Mutating an antibody Fv against an acyl carrier protein

The target was a Streptomycetaceae acyl carrier protein: MTTTRYAHLTHRLVHKFQVDPAVIHPEASLSDLELDSLAVVELTMTLQDDWGISLDNSETPPGTTLSQLLSMAAQAPPLNP

The starting Fv, numbered sequentially along each chain, was: VH: DVQLQESGPSLVKPSQTLSLTCSVTGDSITRRRWSWIRKFPGNRLEYMGYVSRRGRTYYNPSLKSRISITRDTSKNQYYLDLNSVTTEDTATYYCANLFRGYWGQGTLVTVSA VL: DIVLTQSPATLSVTPGNSVSLSCRASQSVGNNLHWYQQKSHESPRLLIKAASTRASGIPSRFSGSGSGTDFTLSINSVETEDFGMYFCQQEGWTTSTFGGGTKLEIK

Predicted complex (target, then binder):
């Protein structure tokens, strides 16, 4: 997990998805943030565009933590190789 | 100090629509996702569906053709409508936020001729 | 659809003894599995969140373990106020499911 990507993710969660910053920490799950099904798809697409990577939505169940999401992103293939 | 309170009729006739209100105090309904759950005789719990923070709705597929969940943000309330009820819909109905553990006290609705 | 199977359906125990309640998921839910207690004429009460995290105000005699498909709620030294129904629950993106419950009763 990179500090730069975590800060980026946090900024998107607060400003685009209106998540309360008080509930954001590396071990928080996507369900802890009270995201719905569509919001998780929108988040994944946002990160794909922002970071130029390909993320698989089928691998982000509600229990996925933010640190796990960043680990997946670090291992993800480039978007449009 | 978030509190949820169900209200509505306790008796509904078959084929009619069961309509319930959940009044929420101590939190804005736009900050959480809010669910309806019911408990049948015999202690079986069934998740019915939820309305998200942005107002999108998601329903249990077994109820999808009959259920509607709506909200009124100015009243801080959300609602359950269950159409075409039968005696098998007799249950105690709860409004809840499951992840935070907020539940109403429950309201028994009996469906009978 | 994820099915949660709880066992046993009924568990009789003498106060002071310890018990374990089982919940099995039909497919992996990671740690996205929660435990509720419901006593007669009361609303369900969240005990354990995310497989192993006790909810606020829950006594330390309650603990949760497991991941994936097999989960356990343990109650060390059962007290008389612990009798009632226990449900596991998983939350999905579009819907959630509850297990069928375990009734904990006095032996």
């Amino acid at each position: 997990m990179t500090t730069t990507r975590y800060a980026h993710l946090t900024h998107r969660l607060v400003h685009k998805f209106q998540v309360d910053p008080a509930v954001i920490h590396p071990e928080a799950s996507l369900s802890d943030l009270e995201l719905d099904s569509l919001a998780v798809v929108e988040l994944t697409m946002t990160l794909q565009d922002d970071w130029g990577i390909s993320l698989d939505n089928s691998e982000t169940p509600p229990g996925t933590t933010l640190s796990q999401l960043l680990s997946m992103a670090a291992q993800a293939p480039p978007l449009n190789p | 100090d978030v509190q949820l309170q169900e209200s509505g009729p306790s008796l509904v006739k078959p084929s009619q629509t069961l309509s319930l209100t959940c009044s929420v105090t101590g939190d804005s309904i736009t900050r959480r996702r809010w669910s309806w759950i019911r408990k049948f005789p015999g202690n079986r719990l069934e998740y019915m569906g939820y309305v998200s923070r942005r107002g999108r709705t998601y329903y249990n597929p077994s109820l999808k053709s009959r259920i509607s969940i709506t909200r009124d943000t100015s009243k801080n309330q959300y609602y359950l409508d269950l159409n075409s009820v039968t005696t098998e819909d007799t249950a105690t109905y709860y409004c809840a936020n499951l992840f935070r553990g907020y539940w109403g006290q429950g309201t028994l609705v009996t469906v009978s001729a | 659809d994820i099915v949660l199977t709880q066992s046993p359906a009924t568990l009789s125990v003498t106060p002071g003894n310890s018990v374990s309640l089982s919940c099995r998921a039909s497919q992996s839910v990671g740690n996205n599995l929660h435990w509720y207690q419901q006593k007669s004429h009361e609303s369900p009460r969240l005990l354990i969140k995310a497989a192993s995290t006790r909810a606020s105000g829950i006594p330390s005699r309650f603990s949760g373990s497991g991941s994936g498909t097999d989960f356990t709620l343990s109650i060390n030294s059962v007290e008389t106020e612990d009798f009632g129904m226990y449900f596991c629950q998983q939350e999905g993106w579009t819907t959630s499911t509850f297990g069928g419950g375990t009734k904990l009763e006095i032996k």

All structures and binding effects here were computed, not measured.

Mutant 1, VH p.Tyr58Leu/p.Asn97Tyr/p.Phe99Leu, decreased predicted affinity relative to the start. VH Tyr58 had hydrogen-bonded to target Asp36 and the Leu38 backbone, VH Asn97 to target Glu34, and VH Phe99 had rested on target Asp32. The mutant could not be placed reliably, so its contacts were unknown.

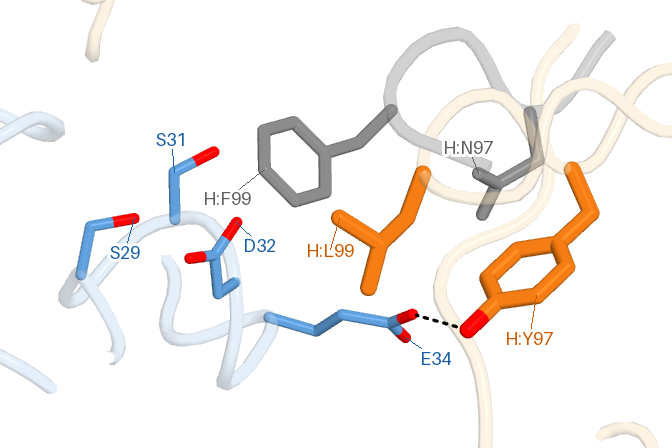
VH p.Asn97Tyr/p.Phe99Leu is shown with old side chains gray, new ones orange, and target Ser31, Asp32 and Glu34 blue. Throughout, dashed lines are the polar contacts of just the one model drawn; the text counts only contacts that most of the models share.

With VH p.Arg56Asn/p.Phe99Pro and VL p.Thr94Glu, predicted affinity increased greatly, making mutant 2 the current lead. VH Asn56 hydrogen-bonded to target Asp36, replacing a salt bridge. VH Pro99 sat against target Ser31 and Glu34 instead of Asp32. VL Glu94 hydrogen-bonded to target Ser37, which threonine had only grazed. The compact VH side chains may have fitted better, though no mutation was tested alone.

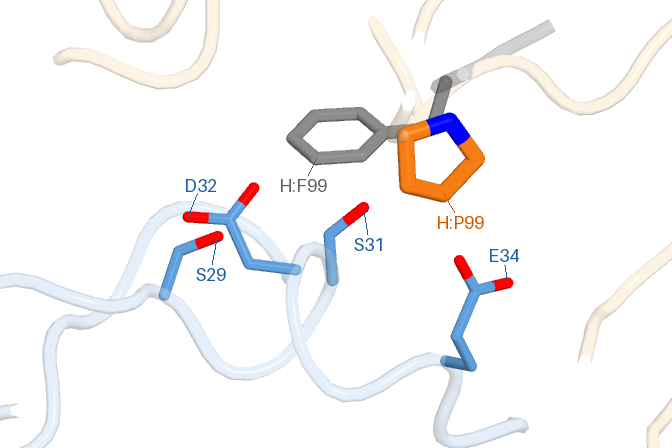
VH p.Phe99Pro is shown beside target Ser31, Asp32 and Glu34.

Mutant 3 paired VH p.Arg33Lys with VL p.Lys49Gln, and predicted affinity decreased. VH Lys33 still held target Glu34 but lost arginine's hydrogen bond to the target Leu35 backbone. VL Gln49 reduced a salt bridge with target Asp32 to a hydrogen bond, plausibly a poorer match for this acidic patch.

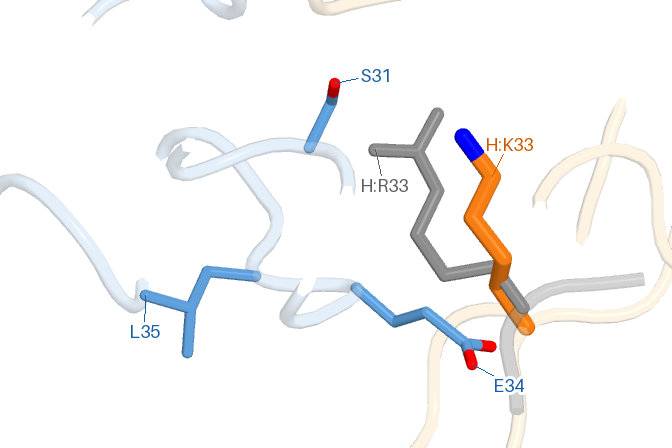
VH p.Arg33Lys appears with target Ser31, Glu34 and Leu35.

VH p.Asn97Thr/p.Pro99Lys with VL p.Glu91Met, mutant 4, sharply decreased predicted affinity. No dependable complex emerged. All three original residues had met target Ser31 or Glu34, so that polar cluster may have been disrupted.

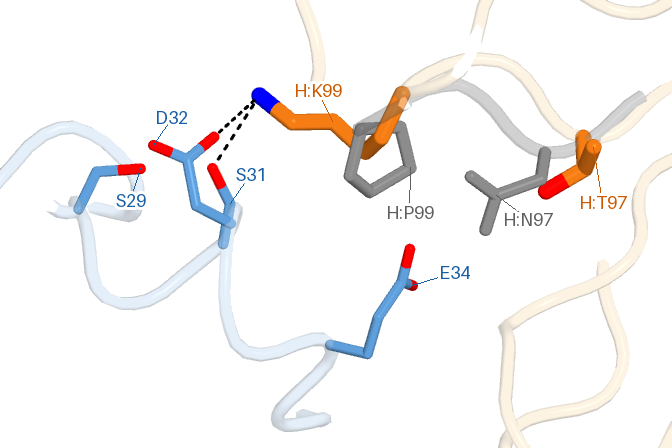
VH p.Asn97Thr/p.Pro99Lys is drawn near target Ser31, Asp32 and Glu34.

Mutant 5, VH p.Tyr50Leu with VL p.Gly92Arg, brought a large decrease in predicted affinity. VH Leu50 lost the ring's contact with target Asp36, while VL Arg92, like glycine, only brushed target Pro62. The salt bridge from VH Arg31 to target Asp20 and the hydrogen bond from VL Trp93 to the target Thr60 backbone also disappeared, suggesting a wider shift.

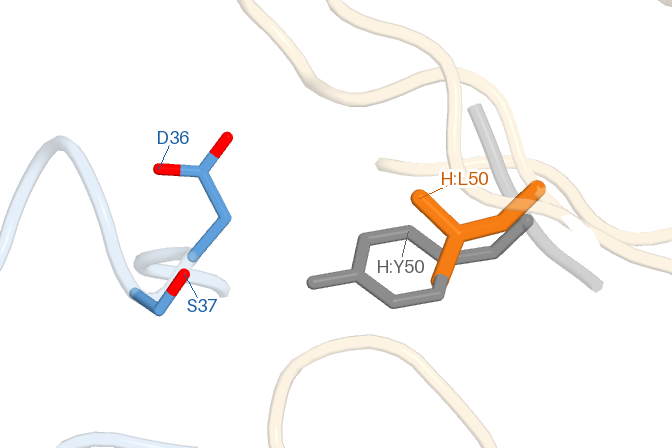
VH p.Tyr50Leu is shown beside target Asp36 and Ser37.

For mutant 6, VH p.Ser52Leu/p.Pro99Ile, predicted affinity decreased steeply. The binding geometry was uncertain, but leucine could not supply VH Ser52's hydrogen bond to target Asp36, and isoleucine may have fitted poorly against target Ser31 and Glu34.

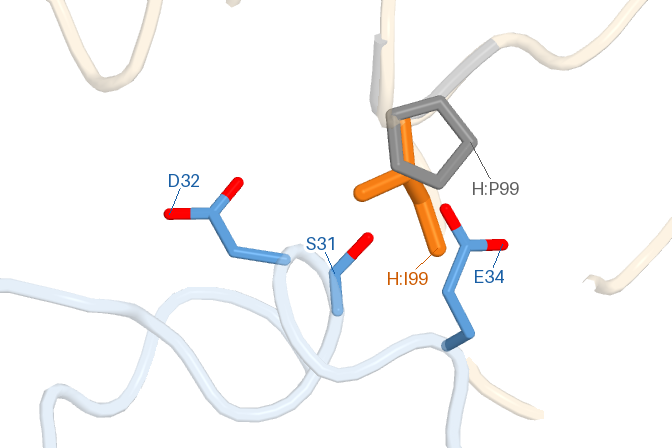
VH p.Pro99Ile is overlaid on the earlier pose near target Ser31, Asp32 and Glu34.

Mutant 7, VH p.Arg54Lys with VL p.Asn32Asp/p.Glu94Thr, left predicted affinity about the same. VH Lys54 gave up a salt bridge to target Glu42, and VL Thr94 the hydrogen bond to target Ser37. Where asparagine had simply touched target Gly63, VL Asp32 hydrogen-bonded to its backbone and met target Pro62, perhaps offsetting those losses.

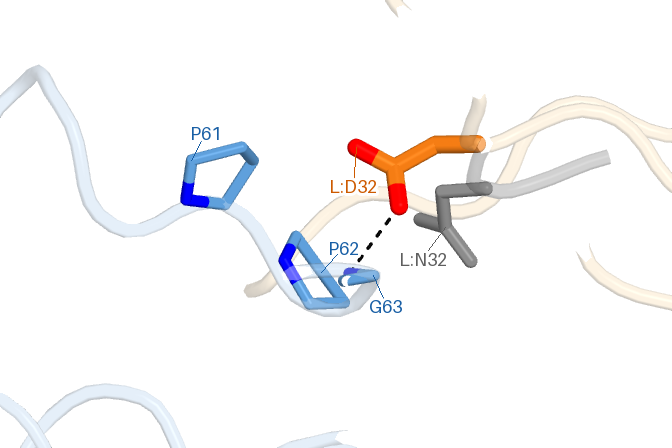
VL p.Asn32Asp appears with target Pro61, Pro62 and Gly63.

In mutant 8, VH p.Arg100Ser and VL p.Asn32His/p.Glu91Asp greatly decreased predicted affinity. The replaced residues had contacted target Val23, Gly63 and Ser31, respectively. The shorter VL Asp91 might have missed its hydrogen bond, but there was no trustworthy structure to check.

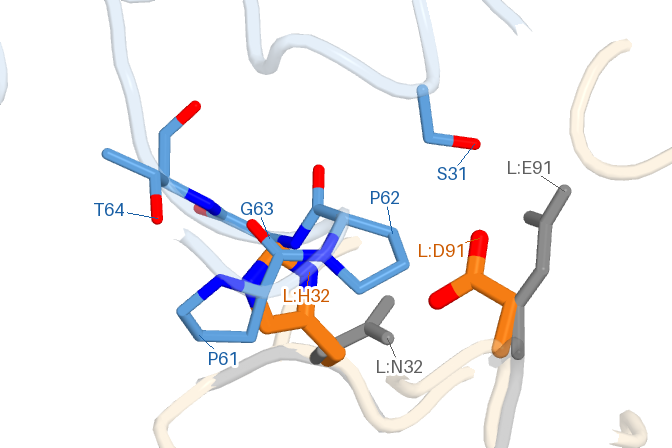
VL p.Asn32His/p.Glu91Asp is overlaid on the earlier pose near target Ser31, Pro62 and Gly63.

Mutant 9, VL p.Gly30Asn/p.Asn32Asp, increased predicted affinity and became the current lead. VL Asn30 lightly touched target Pro61, where glycine had made no lasting contact, and VL Asp32 turned simple contact with target Gly63 into a backbone hydrogen bond. Together they may have gripped this proline-rich loop better.

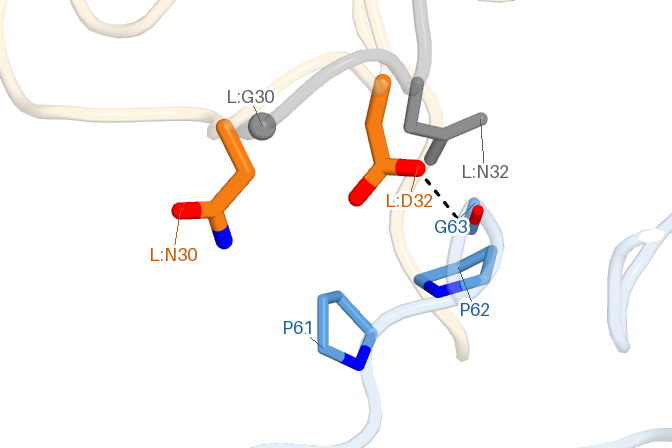
VL p.Gly30Asn/p.Asn32Asp is drawn near target Pro61, Pro62 and Gly63.

VH p.Arg32His/p.Arg53His with VL p.Asp32Phe gave mutant 10 a large decrease in predicted affinity. It had no credible binding mode. Histidine, shorter and mostly neutral, probably could not reproduce VH Arg32's salt bridge to target Glu34 or VH Arg53's reach to the target Phe17 and Gln18 backbones. Phenylalanine lacked a polar group for target Gly63.

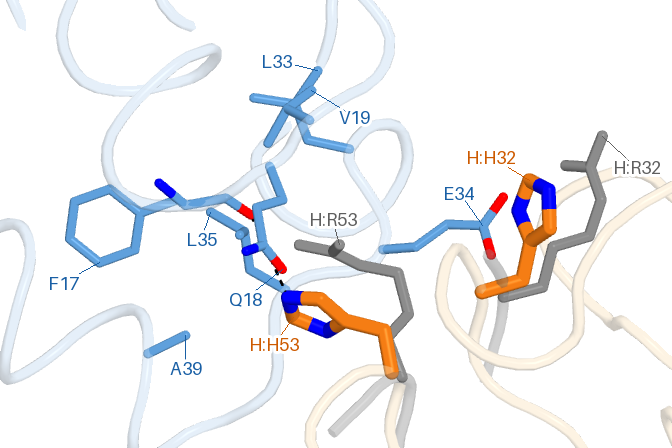
VH p.Arg32His/p.Arg53His is shown beside target Phe17, Gln18 and Glu34.

With VL p.Val29Thr/p.Ala51Val/p.Glu94Thr, mutant 11, predicted affinity was essentially unchanged. VL positions 29 and 51 had no stable target contact before or after. VL Thr94 lost the hydrogen bond to target Ser37, which again looked dispensable.

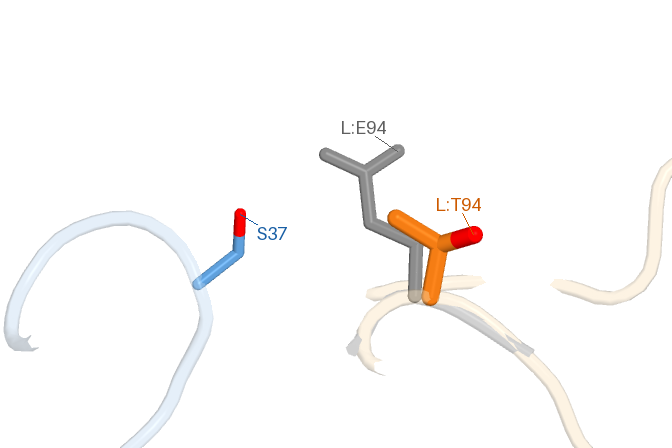
VL p.Glu94Thr appears with target Ser37.

Mutant 12 combined VH p.Arg53Tyr and VL p.Asp32Ser, and predicted affinity held roughly level. VH Tyr53 kept the contacts with target Glu34 and the Phe17 backbone but dropped the bond to Gln18. VL Ser32 preserved the bond to target Gly63, which VL Asn31 now also touched. Neither original charge seemed essential.

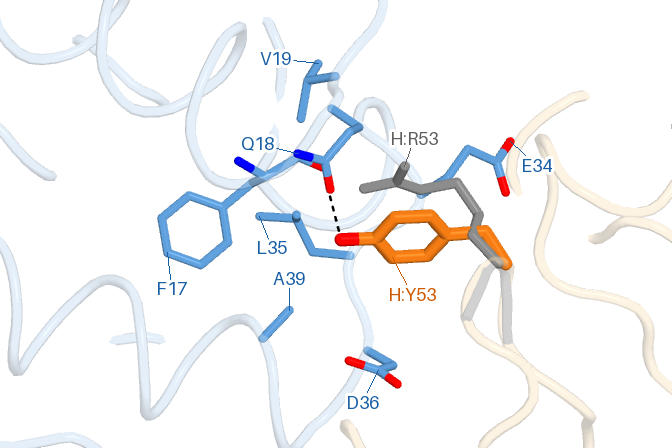
VH p.Arg53Tyr is drawn near target Phe17, Gln18 and Glu34.

VH p.Arg53Lys/p.Arg100Lys, mutant 13, made little difference to predicted affinity. VH Lys53 reproduced arginine's contacts. VH Lys100 lost both the salt bridge to target Glu34 and the hydrogen bond to the target Asp32 backbone, perhaps tolerably because other VH residues also held that glutamate.

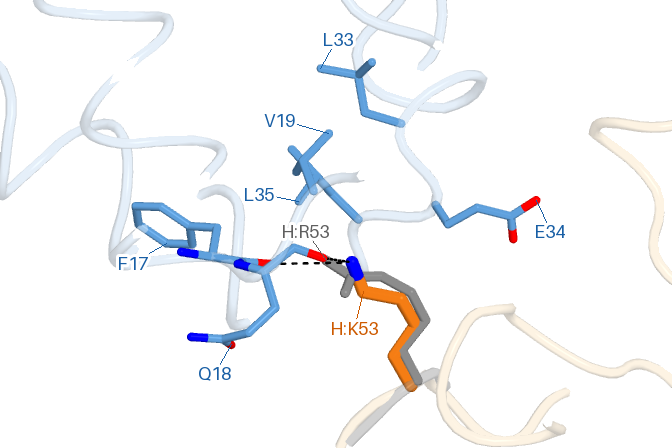
VH p.Arg53Lys is shown beside target Phe17, Gln18 and Glu34.

Mutant 14 carried VH p.Asn56Arg and VL p.Gly92Asp, which decreased predicted affinity. VH Arg56 still leaned on target Leu38 but lacked asparagine's hydrogen bond to target Asp36, and its original salt bridge did not return. VL position 92 stayed marginal to target Pro62, while VH Arg53 no longer lay against target Glu34.

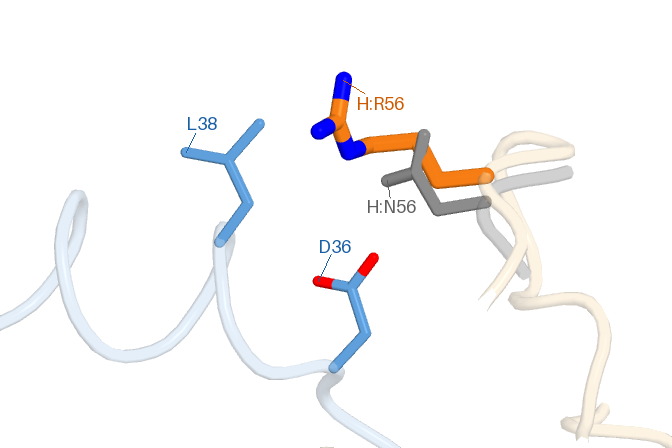
VH p.Asn56Arg appears with target Asp36 and Leu38.

In mutant 15, VH p.Pro99Glu with VL p.Lys49Leu, predicted affinity decreased sharply. The complex could not be modelled convincingly. Adding an acid near target Glu34 while removing the lysine that paired with target Asp32 probably worsened the charge match.

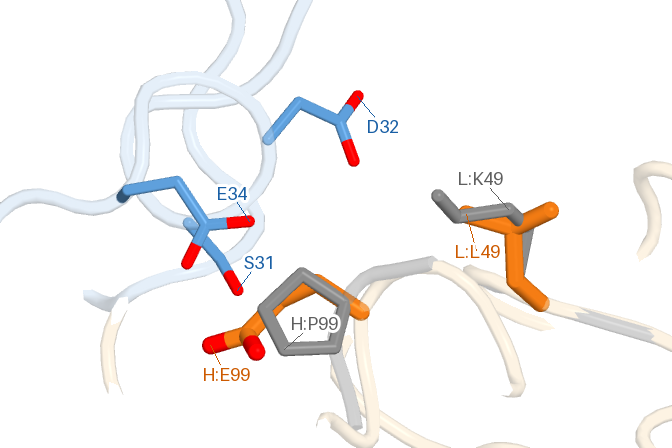
VH p.Pro99Glu and VL p.Lys49Leu are overlaid on the earlier pose near target Ser31, Asp32 and Glu34.

Mutant 16, VH p.Tyr50His/p.Asn56Asp with VL p.Asp32His, strongly decreased predicted affinity. VH Asp56 replaced a hydrogen bond to target Asp36 with a nearby negative charge, presumably repelling it. VH His50 lost contact with that aspartate, and VH Tyr58 lost its hydrogen bond to it. VL His32 rested on target Pro62 and Gly63 without the backbone bond. New contacts elsewhere, including VH Arg32 with target Asp20, evidently did not compensate.

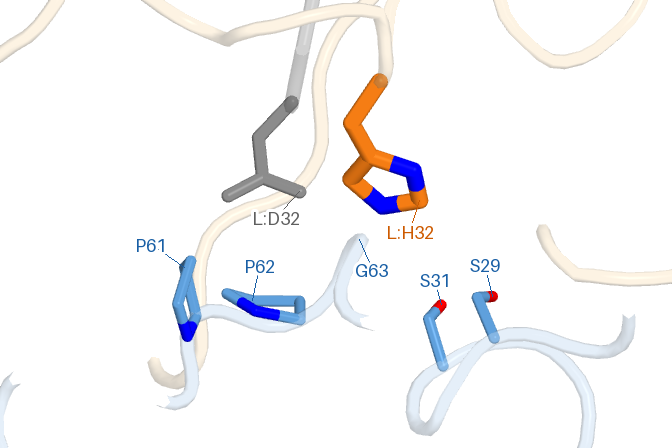
VL p.Asp32His is drawn near target Pro61, Pro62 and Gly63.

VH p.Arg54Lys/p.Arg100Tyr with VL p.Ala51Val increased predicted affinity, so mutant 17 became the current lead. VH Tyr100 kept the hydrogen bond to the target Asp32 backbone and lay against target Asp32 and Glu34, while VH Arg33 took over the salt bridge to the latter. VH Lys54 lost bonds to target Glu42 and the Lys16 backbone, and VL Val51 stayed off the interface. The ring's added packing was a plausible explanation, though it was never isolated.

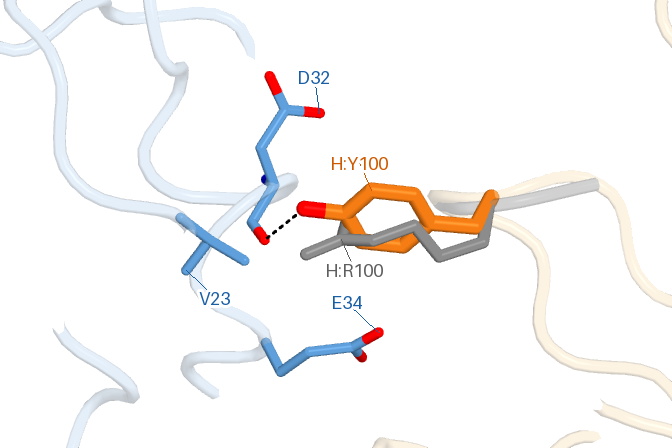
VH p.Arg100Tyr is shown beside target Val23, Asp32 and Glu34.

Mutant 18, VH p.Arg32Ser with VL p.Asn30Tyr, produced a large decrease in predicted affinity. Its placement was unresolved. Serine could not maintain VH Arg32's salt bridge to target Glu34, and tyrosine may have crowded target Pro61, where VL Asn30 had settled.

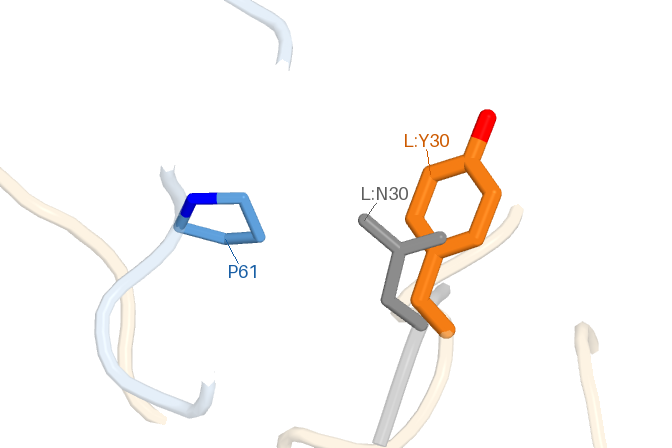
VL p.Asn30Tyr is overlaid on the earlier pose near target Pro61.

The best design overall was mutant 17, with a large increase in predicted affinity over the start and a confidently modelled interface. It carried VH p.Arg54Lys/p.Arg56Asn/p.Phe99Pro/p.Arg100Tyr and VL p.Gly30Asn/p.Asn32Asp/p.Ala51Val/p.Thr94Glu.

Its sequence was: VH: DVQLQESGPSLVKPSQTLSLTCSVTGDSITRRRWSWIRKFPGNRLEYMGYVSRKGNTYYNPSLKSRISITRDTSKNQYYLDLNSVTTEDTATYYCANLPYGYWGQGTLVTVSA VL: DIVLTQSPATLSVTPGNSVSLSCRASQSVNNDLHWYQQKSHESPRLLIKAVSTRASGIPSRFSGSGSGTDFTLSINSVETEDFGMYFCQQEGWETSTFGGGTKLEIK

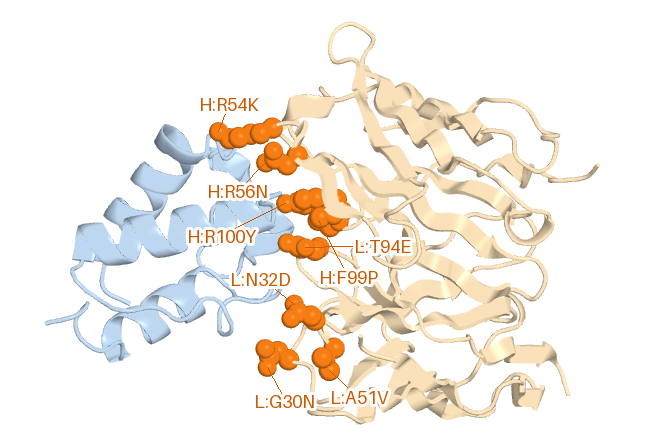
The whole final complex shows the target in pale blue, the binder in pale orange and side chains changed from the start as orange spheres.

The predictions favored a binder that surrounded the target's acidic Asp32, Glu34 and Asp36. Target Asp32 and Glu34 took positive partners, VL Lys49 for the former and VH Arg32 and Arg33 for the latter, supported by polar VH Asn97, compact VH Pro99 and aromatic VH Tyr100. Target Asp36 instead suited neutral hydrogen-bond donors, VH Ser52, Asn56 and Tyr58, beside the ring of VH Tyr50.

VL Trp93, never mutated, covered the hydrophobic patch of target Leu30, Leu35, Val40, Pro61 and Pro62, and small polar residues at VL 30 and 32 suited the target loop from Pro61 to Gly63. VH 53 tolerated lysine or tyrosine, and VL 94 threonine.

Because mutations always came in groups, each preference remained an inference. The predictions argued against acids at VH 56 or 99, bulk at VH 52 or VL 30 and 32, replacing VH Tyr50 or VL Gly92, and removing the positive charge at VH 32 or VL 49.